# Designing an antibody Fv against a SHOCT domain-containing protein

The target was a SHOCT domain-containing protein from the Terrabacteria group, and the sequence used may represent just one domain of it. The binding site spanned helical surfaces, a connecting loop and the C-terminal end of that sequence. All structures and effects described here were computed, and none was confirmed by experiment.

Target sequence: MNFFRQLKEIFFMGHLSDLEKQMIERIDQAQDPELKQMYSELEKMLQRGTISEKGYAKMKAMIEERFYV

Starting Fv: VH: QVQLVQSGAEVKKPGASVKVSCKASGYTFDGFLVSWVRQAPGQGIEWMGWINDYLDEINYAQKVQGRVTMTTDRSTSTAYMDLRSLRSDDTAVYYCARNERGQPGSSRRASYKAVWGQGTTVTVSS VL: DVVMTQSPLSLPVTLGQPASISCRSSQSLLSSSGNNLLNWFQQRPGQSPRRLIYKASNRASGVPDRFSGSGSGTDFTLKISRVEAEDVGFYYCMQNLGGTYTFGGGTKVEIK

In silico complex, binder last:
Amino acid sequence: MNFFRQLKEIFFMGHLSDLEKQMIERIDQAQDPELKQMYSELEKMLQRGTISEKGYAKMKAMIEERFYV
Amino acid sequence: QVQLVQSGAEVKKPGASVKVSCKASGYTFDGFLVSWVRQAPGQGIEWMGWINDYLDEINYAQKVQGRVTMTTDRSTSTAYMDLRSLRSDDTAVYYCARNERGQPGSSRRASYKAVWGQGTTVTVSS
Amino acid sequence: DVVMTQSPLSLPVTLGQPASISCRSSQSLLSSSGNNLLNWFQQRPGQSPRRLIYKASNRASGVPDRFSGSGSGTDFTLKISRVEAEDVGFYYCMQNLGGTYTFGGGTKVEIK
């Protein structure tokens, strides 16, 4: 029943580093001040190569979506 | 519990401007995202834009780009929507909305509980 | 721009019976976050809108469990398992992918 959903989640995360996976989990748990801090750092981390373009896009969307109506 | 209280009804002539306020009642966070929509008489809901003064971002709907300015004043917990060069088809009820947020340092996550203002009727007629 | 098409435009229902509303988007609503960014709102006569469903299938706080959402990509459905008199009003889907909101045209639900 949930096999395809679980497979989709693995596929979306399977190309991400251990750091990116940890950051994504942290975003899911974070309160607004930590979200703001993480948001302000994402572009710098991308420019330095610390995170991938895919990780950047996912994390940026996750943070922004927490504020949407 | 947070409530959004909007300014009163306005009657305007074409070419004028209107500034609608949306004050958060209760306590507020360090910043917030406020979305603005409108609903013309007998019509559906149309998005106008939002301002996120927490992440320092603004996004306007393409059809009102250039005529709308959205601002916030954190000291009064108030958001504003200023619509210029009014036309008769701008006649609508204007709503502000946001997601409910917990206090800083709370364990509470985004609740996805939308809070809406009561609406502000703007009538544009010659 | 994303176009949101709802059907039906008018939905007369019998109390206690199920109701179903369809919403179709002109493009996929799957975000880089992995979520389908589709919402359902209810607007009772004379009232502000109220969110029922977010991320396609999650009920907002305080929404009765007779409301459920399903779908992914471009096709989404709101279901009311047993319509009650208080469910009369307009229902709107809304996409918020990329922070640009688009509402469907609405579905009027009324008791026949």

Residues are numbered sequentially along each chain, not by an antibody numbering scheme. Each design was built on the current lead, initially the starting Fv.

## 1. Heavy-chain R101V

The heavy-chain R101V variant was predicted to bind less tightly than the current lead. From CDR-H3, the arginine had formed a salt bridge with target D32, hydrogen-bonded to the backbone of target R66 and packed against target F67. Valine, short and uncharged, kept no steady contact, which probably explained the decline. The substitution was dropped.

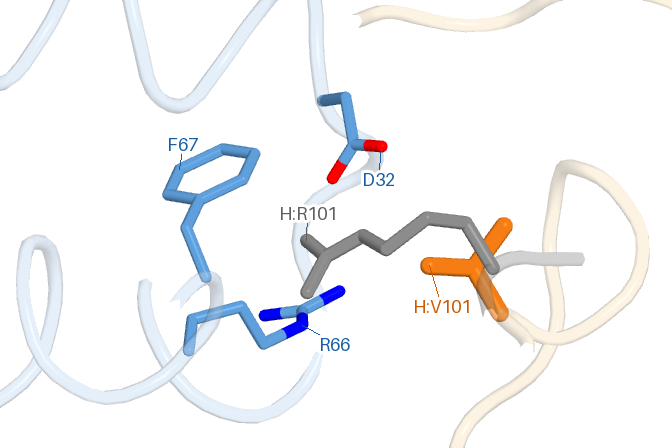
Heavy-chain R101V with target D32, R66 and F67; in the close-ups, the old side chain is gray, the new one orange and target residues blue. Here and below, any dashes link polar atoms that lie close in one sampled model; the description keeps to bonds found in a majority of the models.

## 2. Heavy-chain Y54Q and R109Y

Relative to the current lead, heavy-chain Y54Q and R109Y together weakened the predicted association. The CDR-H2 tyrosine had lain against target D32, K36 and F67 and hydrogen-bonded to the D32 backbone, whereas glutamine touched only F67. In CDR-H3, R109Y traded a salt bridge with target D28 and contacts with Q29 for packing on Q31 and D32. Either change could have been costly, and neither was kept.

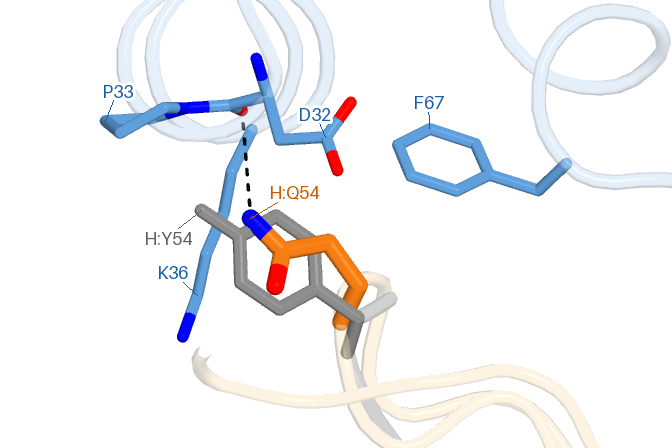
Heavy-chain Y54Q with target D32, P33, K36 and F67.

## 3. Light-chain S32A

Introduced into the current lead, light-chain S32A produced a predicted gain in binding. This CDR-L1 residue rested against target A57 both before and after, so the contacts alone did not explain the gain. Removing a hydroxyl that faced a nonpolar methyl group may have lowered the cost of shedding water. This design became the current lead.

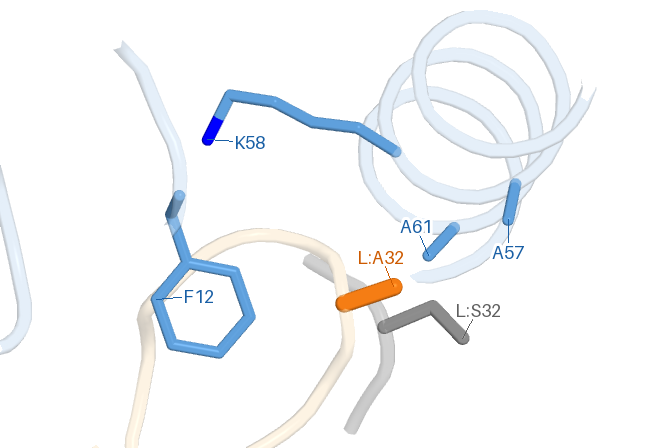
Light-chain S32A with target F12, A57, K58 and A61.

## 4. Light-chain G98V

With light-chain G98V came a decline in predicted binding. The CDR-L3 glycine had only grazed target Y68, and valine made no steady contact. Neighbouring light-chain G99 lost its backbone hydrogen bond to Y68, and heavy-chain Y54 lost its packing on target K36. Glycine permits backbone angles that valine resists, so the loop may have been distorted. Glycine was retained.

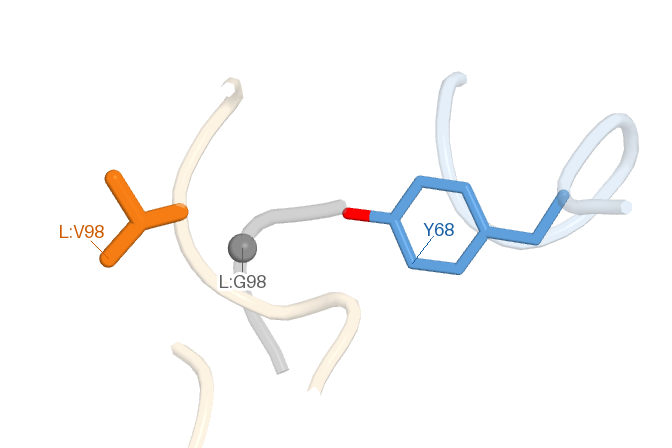
Light-chain G98V with target Y68.

## 5. Heavy-chain Y54L and light-chain L37M

When heavy-chain Y54L and light-chain L37M were introduced, modelled binding improved. Leucine preserved the tyrosine's packing on target D32, K36 and F67, giving up only P33. In CDR-L1, methionine lay against target E65 as leucine had. Comparison with design 2 suggested that heavy-chain position 54 suited a nonpolar side chain without needing a ring, though neither substitution was tested alone. Both entered the current lead.

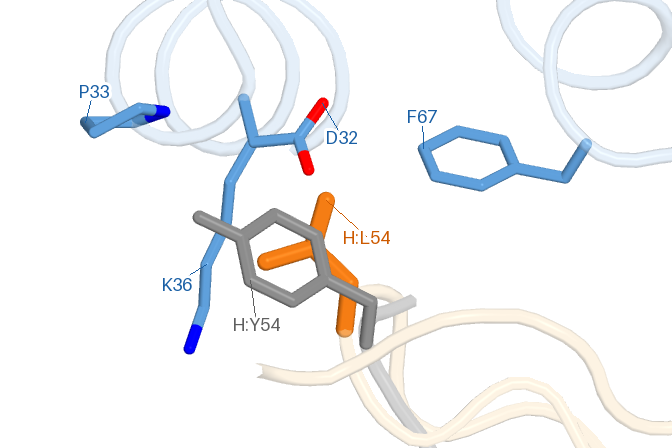
Heavy-chain Y54L with target D32, P33, K36 and F67.

## 6. Heavy-chain E57R

The heavy-chain E57R variant was expected to bind about as tightly as the current lead. The CDR-H2 glutamate had packed against and hydrogen-bonded to target Y39, but sat near the like-charged target E64. Arginine removed that repulsion, yet lost the Y39 contacts and approached the positive target K60. Heavy-chain R101 also lost its bond to the target R66 backbone. Benefits and costs may have cancelled, and the current lead stood.

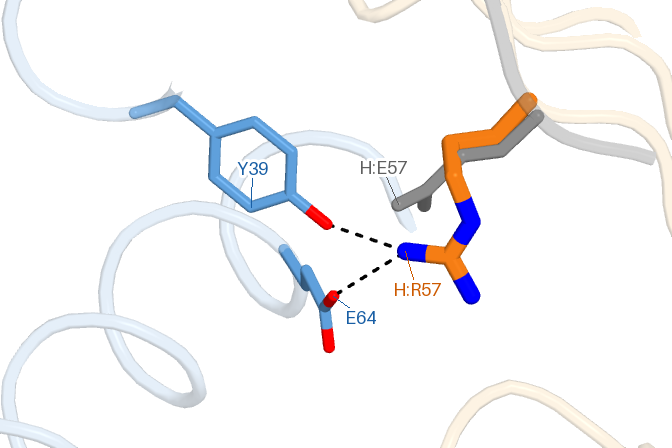
Heavy-chain E57R with target Y39 and E64.

## 7. Light-chain N96S

Compared with the current lead, light-chain N96S weakened the computed association. The CDR-L3 asparagine had packed against target Y68 and hydrogen-bonded to the backbone of target V69. Serine merely brushed Y68, apparently too short to do either job. New packing of heavy-chain L55 on target I63 and E64 did not make up the difference, and asparagine stayed.

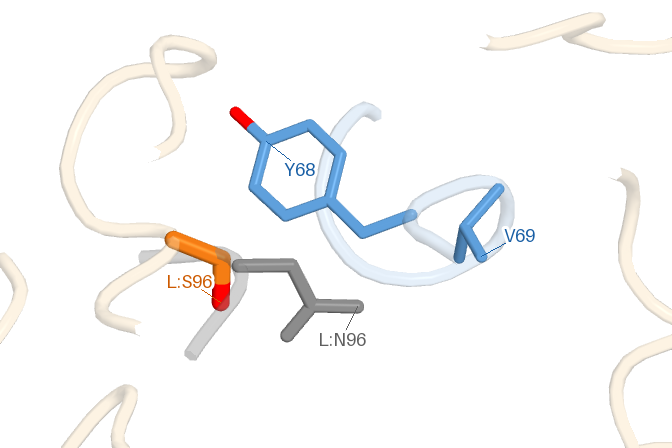
Light-chain N96S with target Y68 and V69.

## 8. Light-chain Y101H

Light-chain Y101H produced essentially no net change in predicted binding. The CDR-L3 tyrosine had packed on target Y68 and V69 and hydrogen-bonded to the V69 backbone, while histidine kept only the Y68 packing. Heavy-chain N99 and R101 also lost hydrogen bonds. However, heavy-chain A97 now met target V69 and the light-chain G98 backbone bonded to target Y68, which may have compensated. Histidine was not adopted.

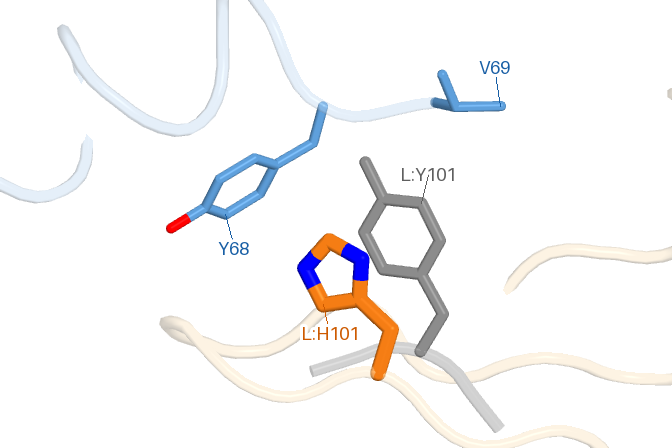
Light-chain Y101H with target Y68 and V69.

## 9. Heavy-chain L33A and E57R, light-chain N96S

Combining heavy-chain L33A and E57R with light-chain N96S gave a large decline in predicted binding. The CDR-H1 leucine had covered target F67 and Y68, but alanine scarcely reached F67. Light-chain S96 had no steady contact. Heavy-chain R57 this time kept the target Y39 contacts and formed a salt bridge with target E64. Shortening the other side chains around the target's aromatic end probably outweighed that bridge, and the design was discarded.

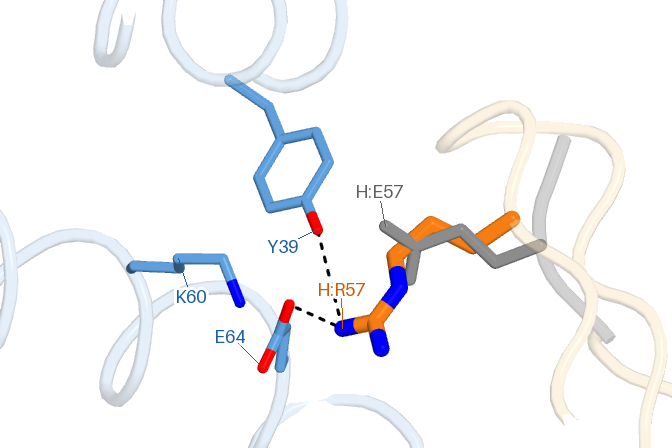
Heavy-chain E57R with target Y39, K60 and E64.

## 10. Heavy-chain F32G and E57R, light-chain A56V

When heavy-chain F32G and E57R were introduced with light-chain A56V, predicted binding improved. Heavy-chain R57 hydrogen-bonded to target Y39 and formed a salt bridge with E64, although K60 remained close. Heavy-chain L55 gained packing on target I63 and E64.

In CDR-H1, phenylalanine had made no steady contact and glycine only grazed target F67. Light-chain position 56, in CDR-L2, had no steady contact in either form. Since E57R alone had been neutral, these substitutions may have helped indirectly by adjusting the loops, but their shares could not be separated. All three were carried into the current lead.

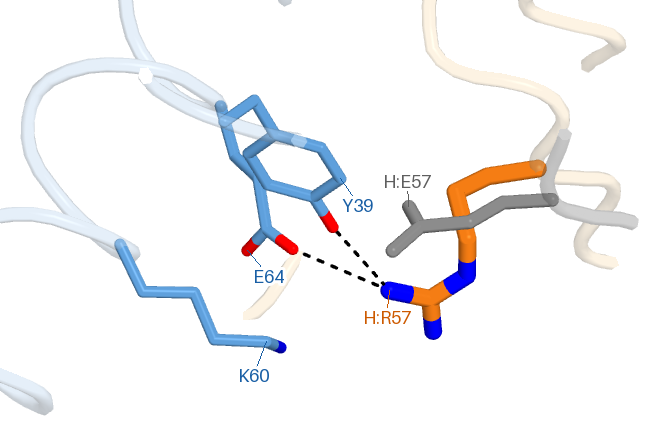
Heavy-chain E57R with target Y39, K60 and E64.

## 11. Heavy-chain S35A and light-chain L30W

The variant carrying heavy-chain S35A and light-chain L30W was predicted to bind about as tightly as the current lead. In CDR-H1, alanine packed on target V69, which serine had hardly reached. In CDR-L1, tryptophan lay against target K8, whereas leucine had met F12. Heavy-chain L33 gained packing on target Y68 as heavy-chain W50 lost it. Contacts seemed largely to have been exchanged, and neither substitution was kept.

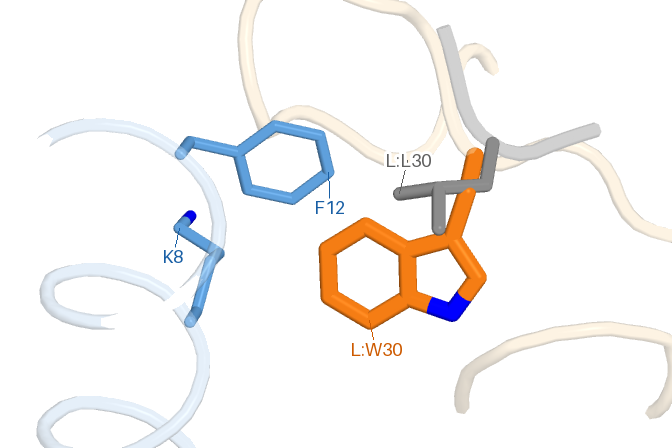
Light-chain L30W with target K8 and F12.

## 12. Heavy-chain L55E and light-chain A32R

Relative to the current lead, heavy-chain L55E with light-chain A32R greatly weakened the predicted association. The CDR-H2 leucine had nestled among target Y39, I63, E64 and F67, and glutamate retained only Y39. A carboxylate would be poorly suited to a largely nonpolar patch bordered by another acid. Light-chain R32 still touched target A57, though its bulk and charge may also have hurt. Both were rejected.

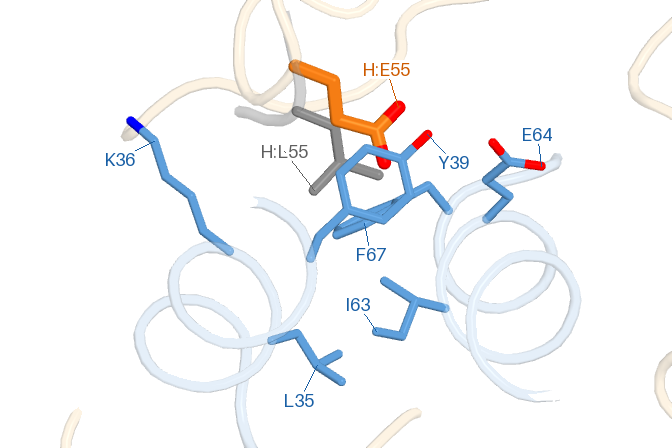
Heavy-chain L55E with target L35, K36, Y39, I63, E64 and F67.

## 13. Heavy-chain N99F and light-chain S33F

Together, heavy-chain N99F and light-chain S33F produced a large loss in modelled binding. The CDR-H3 asparagine had hydrogen-bonded to the target Y68 backbone, while phenylalanine only skimmed F67 and V69. In CDR-L1, S33F preserved packing on target A61 and M62 but lost hydrogen bonds to K58 and E65. The Fv also shifted on the target, suggesting that large rings fitted poorly in place of one or both small polar residues. The current lead was unchanged.

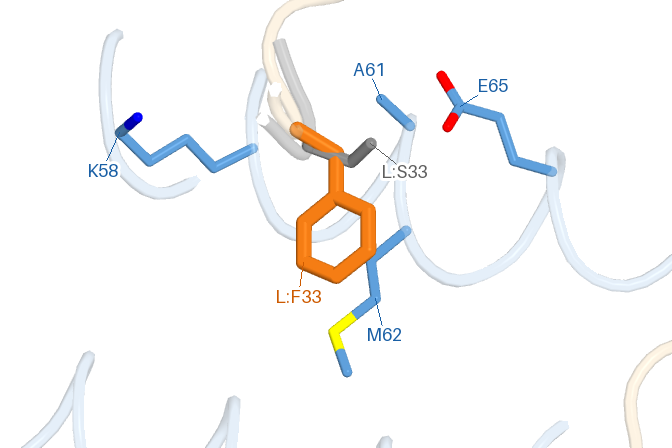
Light-chain S33F with target K58, A61, M62 and E65.

## 14. Heavy-chain R101M, light-chain S31E and Y101S

Heavy-chain R101M with light-chain S31E and Y101S brought a steep decline in predicted binding. The Fv adopted a different pose, in which methionine packed on target K36, Y39 and F67 without the arginine's polar bonds to D32 and R66. In CDR-L1, S31E lost a hydrogen bond to target E65, whose charge would tend to repel glutamate. Light-chain S101 hardly touched target Y68 and V69. With several anchors removed at once, no single cause could be assigned, and none of the substitutions was kept.

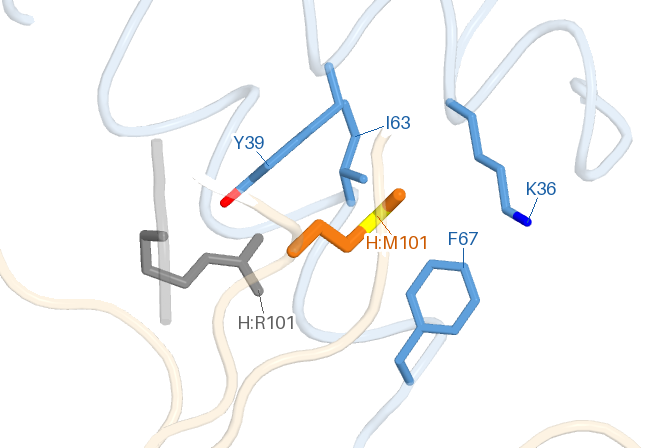
Heavy-chain R101M with target K36, Y39, I63 and F67, with the old binder overlaid on the new pose.

## 15. Heavy-chain L33P and L55F

When heavy-chain L33P and L55F were introduced, predicted binding weakened. Proline kept the packing on target F67 and added V69. Phenylalanine retained target Y39, I63 and F67, exchanging E64 for K36. Elsewhere, heavy-chain W50 lost target Y68, and light-chain N96 lost its bond to the target V69 backbone. Proline's rigidity or phenylalanine's bulk may have disturbed these other contacts, and both leucines stayed.

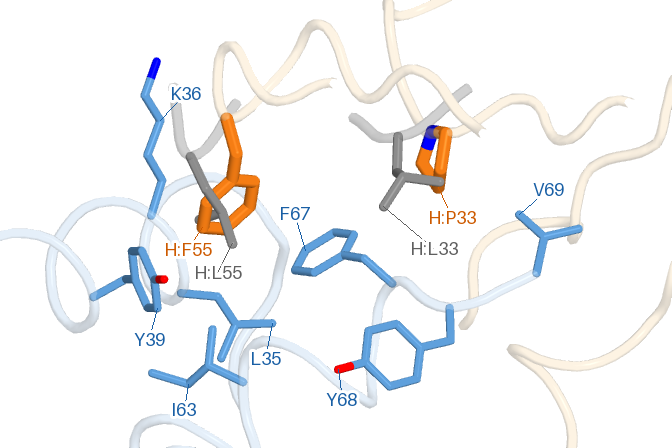
Heavy-chain L55F and L33P with target L35, K36, Y39, I63, F67, Y68 and V69.

## 16. Heavy-chain L55N and S106T, light-chain S31Y

The variant with heavy-chain L55N and S106T and light-chain S31Y was predicted to bind far less tightly than the current lead. It could not be placed reliably on the target, so its contacts were unknown. Previously, heavy-chain L55 had filled the patch around target I63, light-chain S31 had hydrogen-bonded to target E65, and heavy-chain S106 in CDR-H3 had just brushed target Q31. Disrupting either of the first two roles was a plausible cause. The design was set aside.

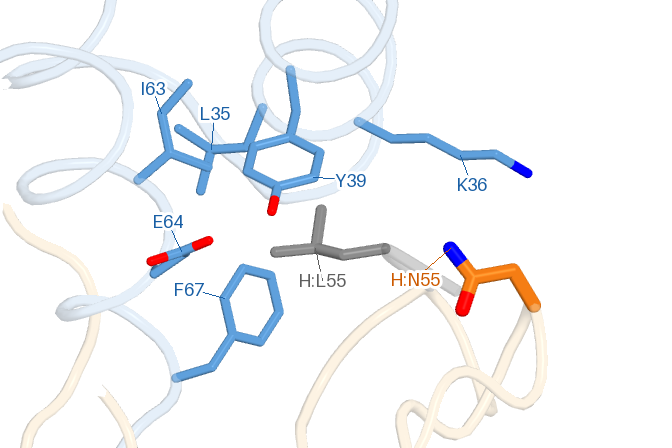
Heavy-chain L55N with target L35, K36, Y39, I63, E64 and F67, with the variant overlaid on the earlier design's pose.

## 17. Heavy-chain S35N and light-chain Y101W

Relative to the current lead, heavy-chain S35N with light-chain Y101W sharply weakened the computed association. Asparagine lost the serine's faint contact with target V69. Tryptophan packed on target Y68 but gave up both packing and hydrogen bonding with V69. Histidine had lost the same contacts without penalty in design 8, so crowding by one or both larger side chains seemed a likelier explanation. Neither was retained.

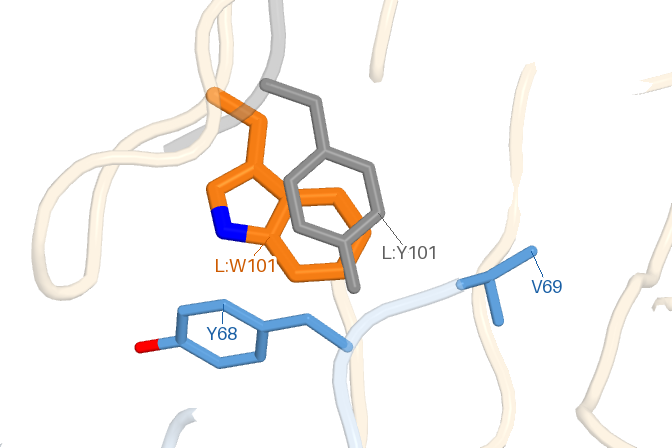
Light-chain Y101W with target Y68 and V69.

## The final design and what the target favored

Design 10 was the best overall, with a confidently modelled interface and far better predicted binding than the starting Fv. It carried heavy-chain F32G, Y54L and E57R and light-chain S32A, L37M and A56V.

Final Fv: VH: QVQLVQSGAEVKKPGASVKVSCKASGYTFDGGLVSWVRQAPGQGIEWMGWINDLLDRINYAQKVQGRVTMTTDRSTSTAYMDLRSLRSDDTAVYYCARNERGQPGSSRRASYKAVWGQGTTVTVSS VL: DVVMTQSPLSLPVTLGQPASISCRSSQSLLSASGNNMLNWFQQRPGQSPRRLIYKVSNRASGVPDRFSGSGSGTDFTLKISRVEAEDVGFYYCMQNLGGTYTFGGGTKVEIK

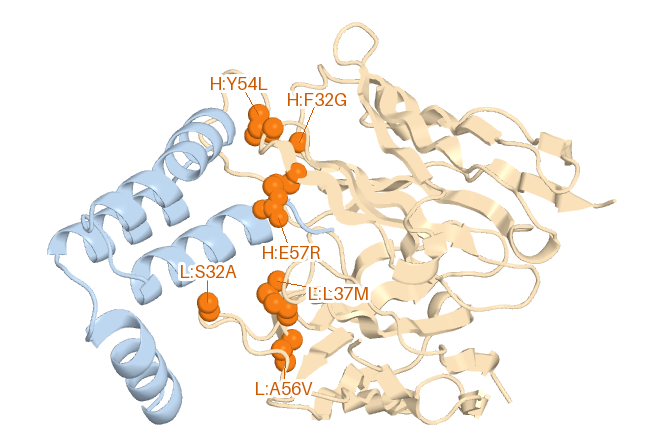
The final complex, with the target pale blue, the binder pale orange and side chains that differ from the start as orange spheres.

The predictions favored nonpolar packing around target F67, supplied by leucines at heavy-chain positions 33, 54 and 55. Target Y68 and V69 were held by the aromatic heavy-chain W50 and light-chain Y101 and by hydrogen bonds from heavy-chain N99 and light-chain N96. Histidine was tolerated at light-chain position 101.

Target D28, D32 and E64 paired with arginines at heavy-chain positions 109, 101 and 57, respectively, although E57R improved the prediction only alongside other substitutions. Along the target helix from A57 to E65, the predictions favored small CDR-L1 residues: alanine at light-chain position 32, flanked by hydrogen-bonding serines.

Single substitutions argued against shortening heavy-chain R101 or light-chain N96, and against valine at light-chain position 98. Combined substitutions argued, less directly, against polar residues at heavy-chain positions 54 and 55, bulky or charged residues at light-chain positions 31 to 33, and larger side chains crowded around the target's C-terminal end.